# Fitting a helical minibinder to polyhydroxyalkanoic acid synthase

The surface this binder covers is a long hydrophobic groove, floored by strands and flanked by helices, with charged side chains along its rim. It belongs to a polyhydroxyalkanoic acid synthase from Pseudomonadota, possibly just one domain of it. The 65-residue binder lays its first helix in the groove and its second against the flanking helices.

Target sequence: MPDIHIKREHTLGLAQARELAFKWAQTAEAKLDMDCSYEEGKTSDVVSFKRSGVNGELRVTPDRFELDARLGFLLGAFKDRIVAEIEKNLDQLLSQDNPVQAFDQAVAQASAKKKKSGGRPA

Starting binder: SEERRTIIIYIIFTFNLLVLIAIKAEELEKSGELSEETIEEAFEEASDEALEITKEMVEEIEKKQ

A model of the two together, with the target as the first chain:
């Protein structure tokens, strides 16, 4: 049984959803120190991901993404807070009149913090 | 479309945020620093990193447009 189960509907269709999942897996390997594998099926794909601290599966269908994650640290103490934090951030973005603009503003704020603290510029 | 772009952002951010929170929390746990206060800091750091990584991914996806 996963510690975290996140299900999200989409209207991308399977082909675009596959490209998104594949891109995520590539970035997770490059930036998040994860070991990923990708399995294609006729009606769904599965990305398996693992590293120290977190592992799971991302399932992709023509109209849905399902993420199951298992946490490697103390379970139960913080998993409910982690889920609540994720859902809060997503609800805040999605409830806005222009979620894309809200996202871009949040990114700009995050980048400004990094530049003052000596983060690497792109 | 704007709906498609919103979906892409939402999905990618969700995945990146989850993984980054787990990474930051594990770092605190391994150093013996995980607590009610430090996990809040991990949330903030993970959110900032997830936003930046998500933006990079969305830009790469949209370059083909």
């Amino acid at each position: 049984m996963p510690d975290i189960h996140i299900k999200r509907e989409h209207t991308l269709g399977l082909a675009q959803a596959r490209e998104l999942a594949f891109k995520w897996a590539q970035t997770a390997e490059a930036k998040l120190d994860m070991d990923c594998s990708y399995e294609e099926g006729k009606t769904s794909d599965v990305v398996s991901f693992k590293r120290s601290g977190v592992n799971g599966e991302l399932r992709v269908t023509p109209d849905r993404f399902e993420l199951d994650a298992r946490l490697g640290f103390l379970l139960g103490a913080f998993k409910d807070r982690i889920v609540a934090e994720i859902e809060k951030n997503l609800d805040q973005l999605l409830s806005q009149d222009n979620p894309v603009q809200a996202f871009d503003q949040a990114v700009a704020q995050a980048s400004a913090k990094k530049k003052k603290s000596g983060g690497r510029p792109a | 479309s704007e709906e498609r772009r919103t979906i892409i952002i939402y999905i990618i951010f969700t995945f990146n945020l989850l993984v980054l929170i787990a990474i930051k929390a594990e770092e605190l746990e391994k150093s013996g620093e995980l607590s009610e206060e430090t996990i809040e800091e991990a949330f903030e750091e993970a959110s900032d990193e997830a936003l930046e990584i998500t933006k990079e991914m969305v830009e790469e996806i949209e370059k083909k447009q």

All structures and binding effects here are computed, with none measured at the bench. Names such as W24 always denote target residues, while binder residues go by position. Each variant is built on the incumbent, the best design so far, and its swaps carry forward only if it takes over that role.

## Variant 1: positions 7 and 16

We start with I to Y at position 7 and N to D at position 16. The isoleucine rests against H10 and L12, and the asparagine hydrogen-bonds to W24. Judged against the incumbent, this variant's predicted hold is looser. Tyrosine trades L12 for T11, while aspartate keeps the bond. A charge in a greasy groove may be costly, but either swap could be responsible.

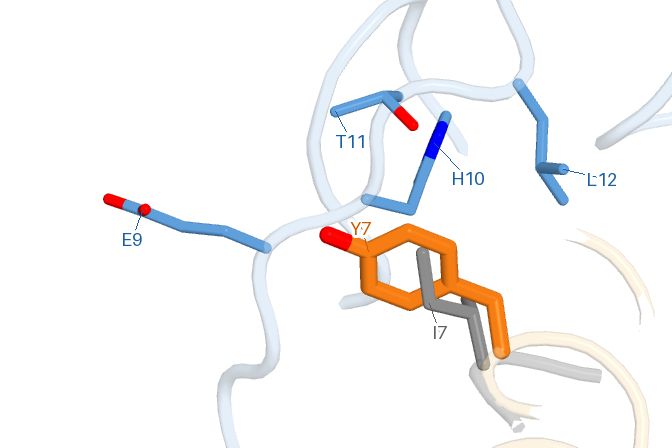
I to Y at position 7 near H10, T11 and L12, with the old side chain gray, the new one orange and target residues blue. Throughout, dashed lines are the polar contacts of just the one model drawn; only those that persist from model to model count as bonds in the text.

## Variant 2: position 25

A to L at position 25 replaces a first-helix alanine with no lasting target contact. The bottom line is improved predicted binding, and this becomes the incumbent. Leucine reaches F78 and I82, probably filling hydrophobic space that a methyl group leaves empty.

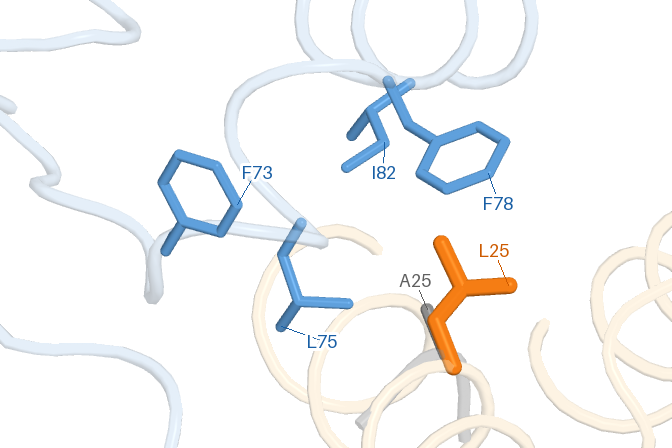
A to L at position 25, with F73, L75, F78 and I82.

## Variant 3: positions 47 and 52

On the second helix, S to H at position 47 accompanies E to T at position 52. The serine hydrogen-bonds to N89; the glutamate bonds to S111 and pairs with K114. Relative to the incumbent, the swaps make the modeled interaction weaker. Histidine keeps the N89 bond, but threonine only grazes K114, so the glutamate's lost polar contacts are the likelier cause.

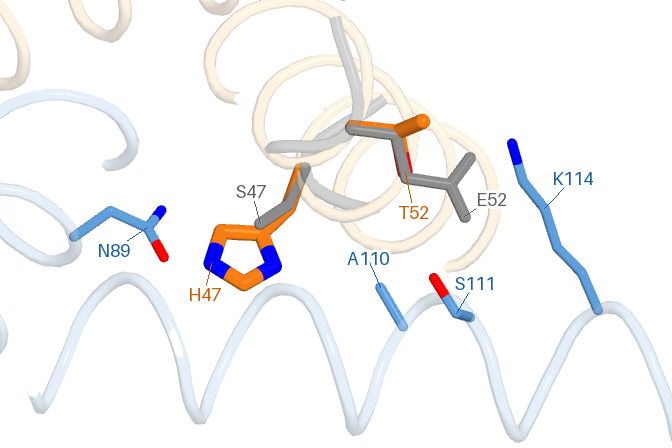
S to H at position 47 and E to T at position 52, with N89, S111 and K114.

## Variant 4: positions 12 and 14

I to M at position 12 and T to V at position 14 alter residues touching L20 and I6, respectively. As modeled, the pair appears to leave binding essentially unaffected. Methionine adds W24 and valine adds I86 and L90, but position 13 loses L90, so packing may simply be redistributed.

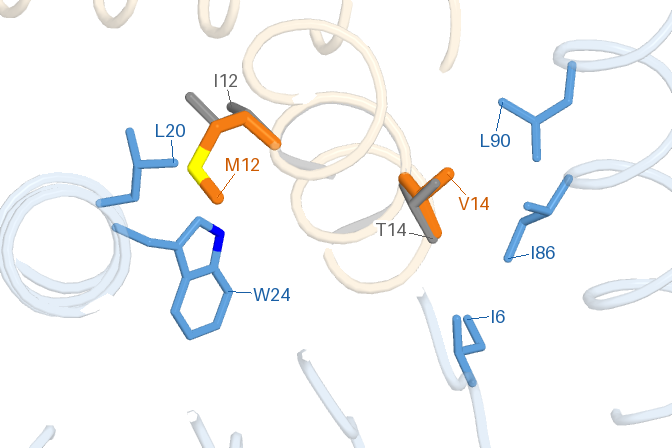
I to M at position 12 and T to V at position 14, with I6, L20, W24, I86 and L90.

## Variant 5: position 15

F to Y at position 15 adds a hydroxyl to a ring nestled among W24, L58, F65 and L67. Predicted affinity falls relative to the incumbent. Tyrosine keeps all those neighbors except F65, and the likely penalty is burying a polar group in an oily pocket.

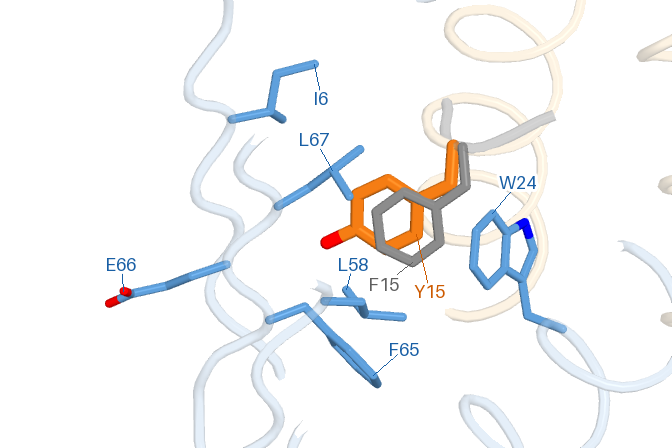
F to Y at position 15, with W24, L58, F65 and L67.

## Variant 6: positions 9 and 34

I to V at position 9 trims a residue lying against V100 and F103, while L to Y at position 34 enlarges a loop residue on F78. The computed hold is looser than the incumbent's. Tyrosine still meets F78, but valine no longer reaches V100, which may explain the loss, although neither swap is tested alone.

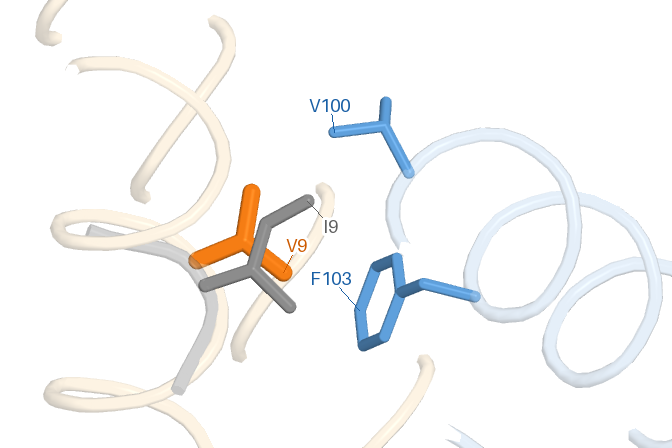
I to V at position 9, with V100 and F103.

## Variant 7: positions 13 and 19

Next come F to S at position 13 and V to W at position 19. The phenylalanine covers N89, L90 and L93; the valine meets W24, L32 and M34. The upshot is much poorer predicted binding. Serine makes no lasting contact, while tryptophan adds F49 and V54. Positions 25, 26 and 34 each lose a contact, suggesting that the new bulk shifts the binder while the missing ring leaves a hole.

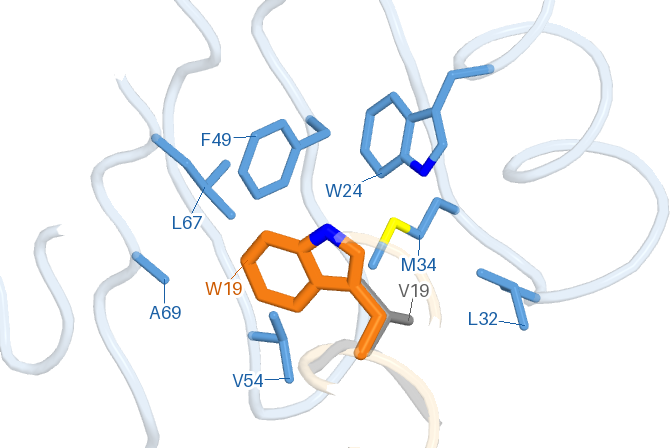
V to W at position 19, with W24, L32, M34, F49 and V54.

## Variant 8: position 57

M to T at position 57 shortens a second-helix side chain lying across K23, W24 and T27. Relative to the incumbent, the modeled interaction is neither clearly stronger nor weaker. Threonine hydrogen-bonds to T27, perhaps compensating for the packing it gives up.

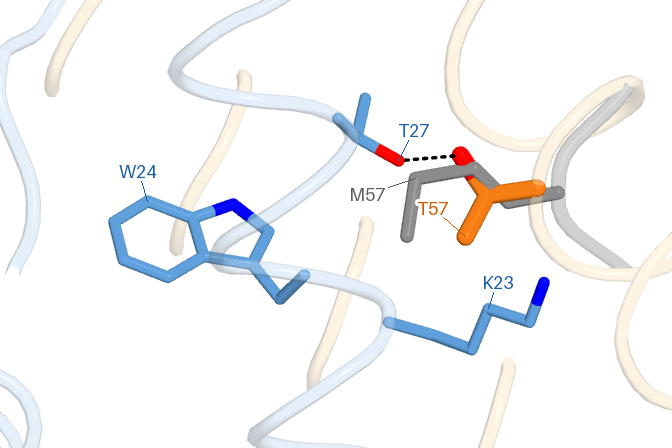
M to T at position 57, with K23, W24 and T27.

## Variant 9: positions 7 and 44

I to L at position 7 changes the residue on H10 and L12, and E to P at position 44 replaces the salt-bridge partner of K113. In the model, this appears to impair binding severely. The binder cannot be placed reliably, so there are no new contacts to read. I suspect proline, which lacks the backbone hydrogen-bond donor a helix needs.

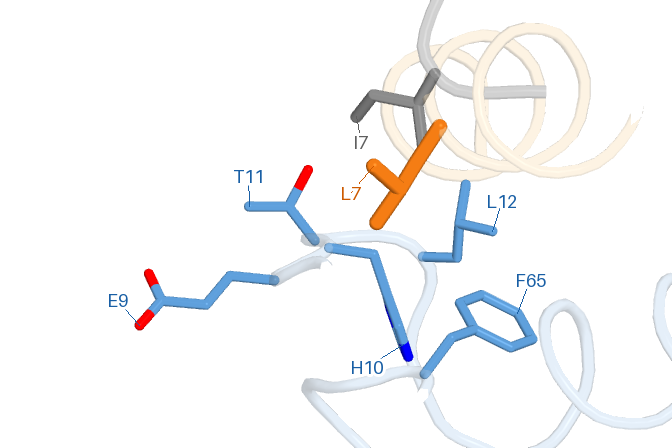
I to L at position 7, overlaid on the incumbent's pose, with H10, T11, L12 and F65.

## Variant 10: positions 15 and 53

F to I at position 15 revisits the pocket of W24, L58, F65 and L67, alongside I to L at position 53, which touches K31. Predicted affinity stays about level. The new isoleucine retains only W24 and L58, and the leucine moves to L32. Unless the second swap compensates, this suggests that tyrosine's earlier trouble lies in its hydroxyl more than in losing F65.

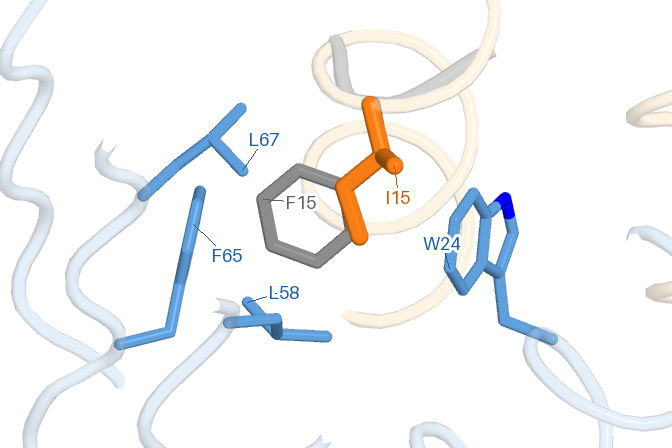
F to I at position 15, with W24, L58, F65 and L67.

## Variant 11: positions 2 and 17

E to R at position 2 comes with L to Q at position 17. The glutamate brushes N98 and V100, and the leucine sits against I86 and N89. Judged against the incumbent, the predicted hold is firmer, so both swaps carry forward. Arginine remains peripheral, while glutamine keeps I86 and hydrogen-bonds to N89, taking over from the serine at position 47. That polar match plausibly helps, though the charge reversal may contribute too.

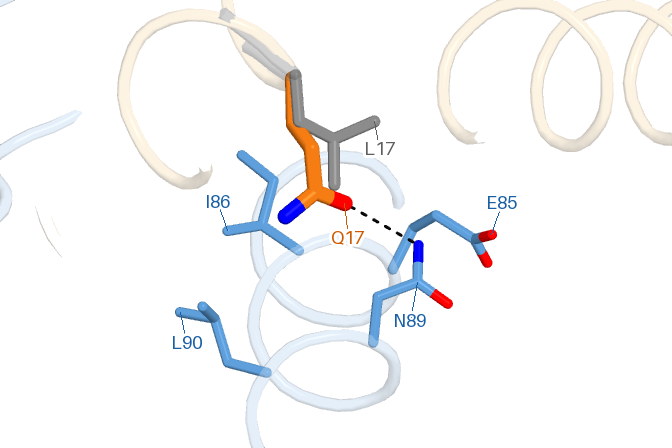
L to Q at position 17, with E85, I86, N89 and L90.

## Variant 12: positions 13 and 60

F to L at position 13 shrinks the residue covering N89, L90 and L93, and E to Q at position 60 neutralizes the salt-bridge partner of K23. On balance, predicted binding is about unchanged. Leucine keeps only L90, and glutamine hydrogen-bonds to K23. Positions 11 and 61 gain contact with L20, possibly offsetting the losses.

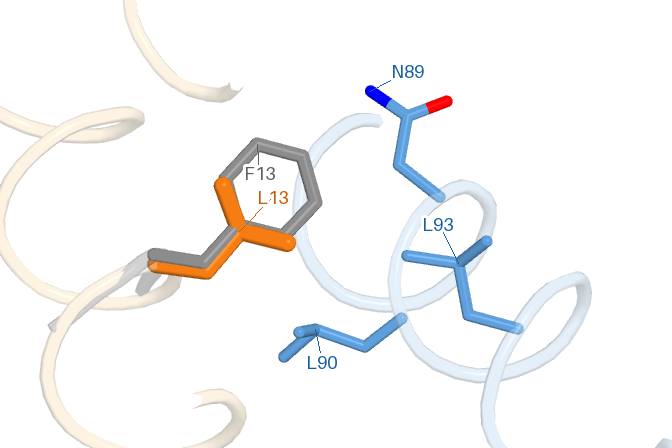
F to L at position 13, with N89, L90 and L93.

## Variant 13: position 40

E to Q at position 40 removes a second-helix charge that only skims R81. The swap leaves the computed interaction about as strong as the incumbent's. Glutamine finds no regular partner, and there is probably little to lose here.

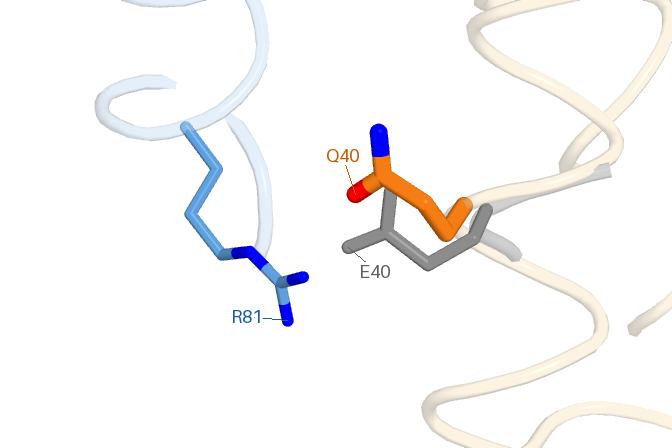
E to Q at position 40, with R81.

## Variant 14: positions 11 and 51

I to W at position 11 enlarges a residue facing F65, and L to I at position 51 reshapes one against F103, A106 and V107. Modeled together, they appear to impair binding greatly. Tryptophan adds R8, isoleucine keeps the same partners, and position 13 loses L90. Crowding of the groove floor is plausible, but the contacts alone do not explain so large a drop.

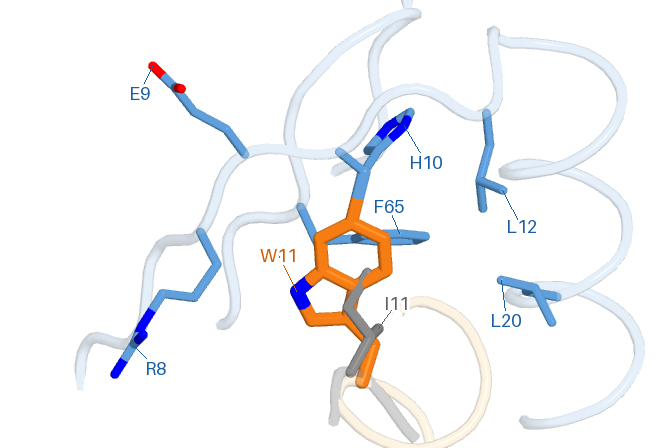
I to W at position 11, with R8, H10, L20 and F65.

## Variant 15: positions 12 and 47

I to L at position 12 is paired with S to R at position 47. The isoleucine touches L20, and the serine now hardly reaches N89. Predicted affinity rises, making this the incumbent. Leucine adds W24, and arginine lies against N89. Methionine at position 12 also reaches W24 in variant 4 without a net gain, so leucine's particular shape, the arginine or both may be responsible.

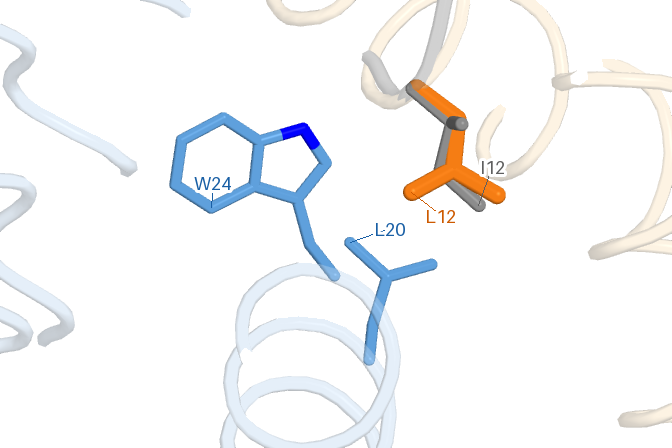
I to L at position 12, with L20 and W24.

## Variant 16: positions 7 and 33

I to A at position 7 cuts back the residue on H10 and L12, while E to K at position 33 reverses a loop charge with no target partner. The predicted hold is neither appreciably firmer nor looser. Neither new residue engages the target, suggesting that packing at position 7 is dispensable and that losing L12 does not by itself explain variant 1.

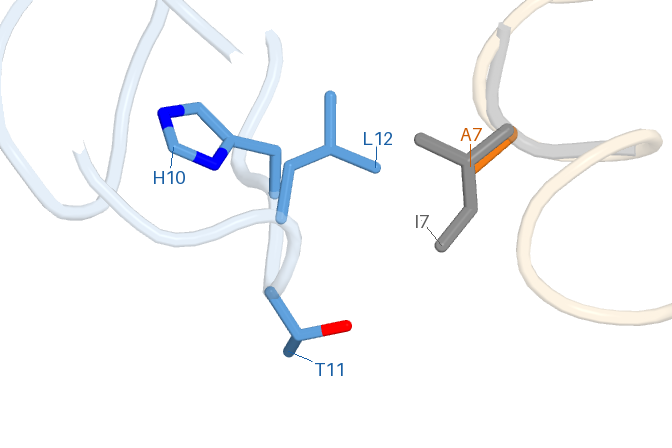
I to A at position 7, with H10, T11 and L12.

## Variant 17: position 17

Q to Y at position 17 replaces the glutamine that touches I86 and bonds to N89. The bottom line is poorer predicted binding. Tyrosine contacts E85 and I86 but drops the bond, and positions 13, 18 and 21 each lose a contact. Both the missing bond and the ring's bulk probably matter.

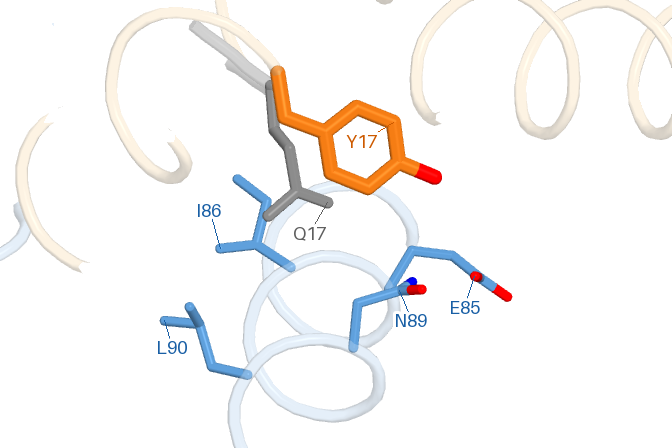
Q to Y at position 17, with E85, I86, N89 and L90.

## What the predictions favor

The best design is variant 15, predicted to bind far better than the start, with a confidently modeled interface. It carries E to R at position 2, I to L at position 12, L to Q at position 17, A to L at position 25 and S to R at position 47.

Final binder: SRERRTIIIYILFTFNQLVLIAIKLEELEKSGELSEETIEEAFEEARDEALEITKEMVEEIEKKQ

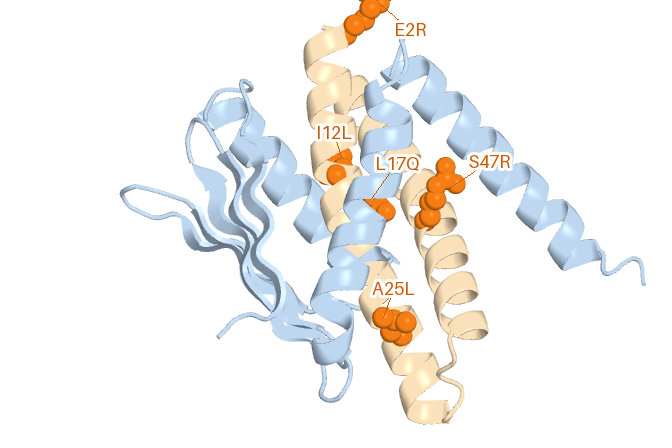
The final complex, with the target pale blue, the binder pale orange and side chains that differ from the start as orange spheres.

The predictions favor a snug, nonpolar first helix at positions 9, 11, 12, 13, 15 and 19, extended by leucine at position 25 against F78 and I82, the only gain traced to a single swap. Beside N89 they favor glutamine at position 17, with arginine a possible help at position 47. Around this core, the best design keeps leucine at position 51 on F103 and acidic residues at positions 26, 44, 48 and 52 facing R51, K113 and K114. Positions 7, 40 and 57 appear to offer some latitude.

The models argue against tyrosine at position 15 or 17. Less certainly, because these swaps come paired, they also discourage tryptophan at position 11 or 19, valine at position 9, serine at position 13, a charge at position 16, loss of the glutamate at position 52 and proline within the second helix.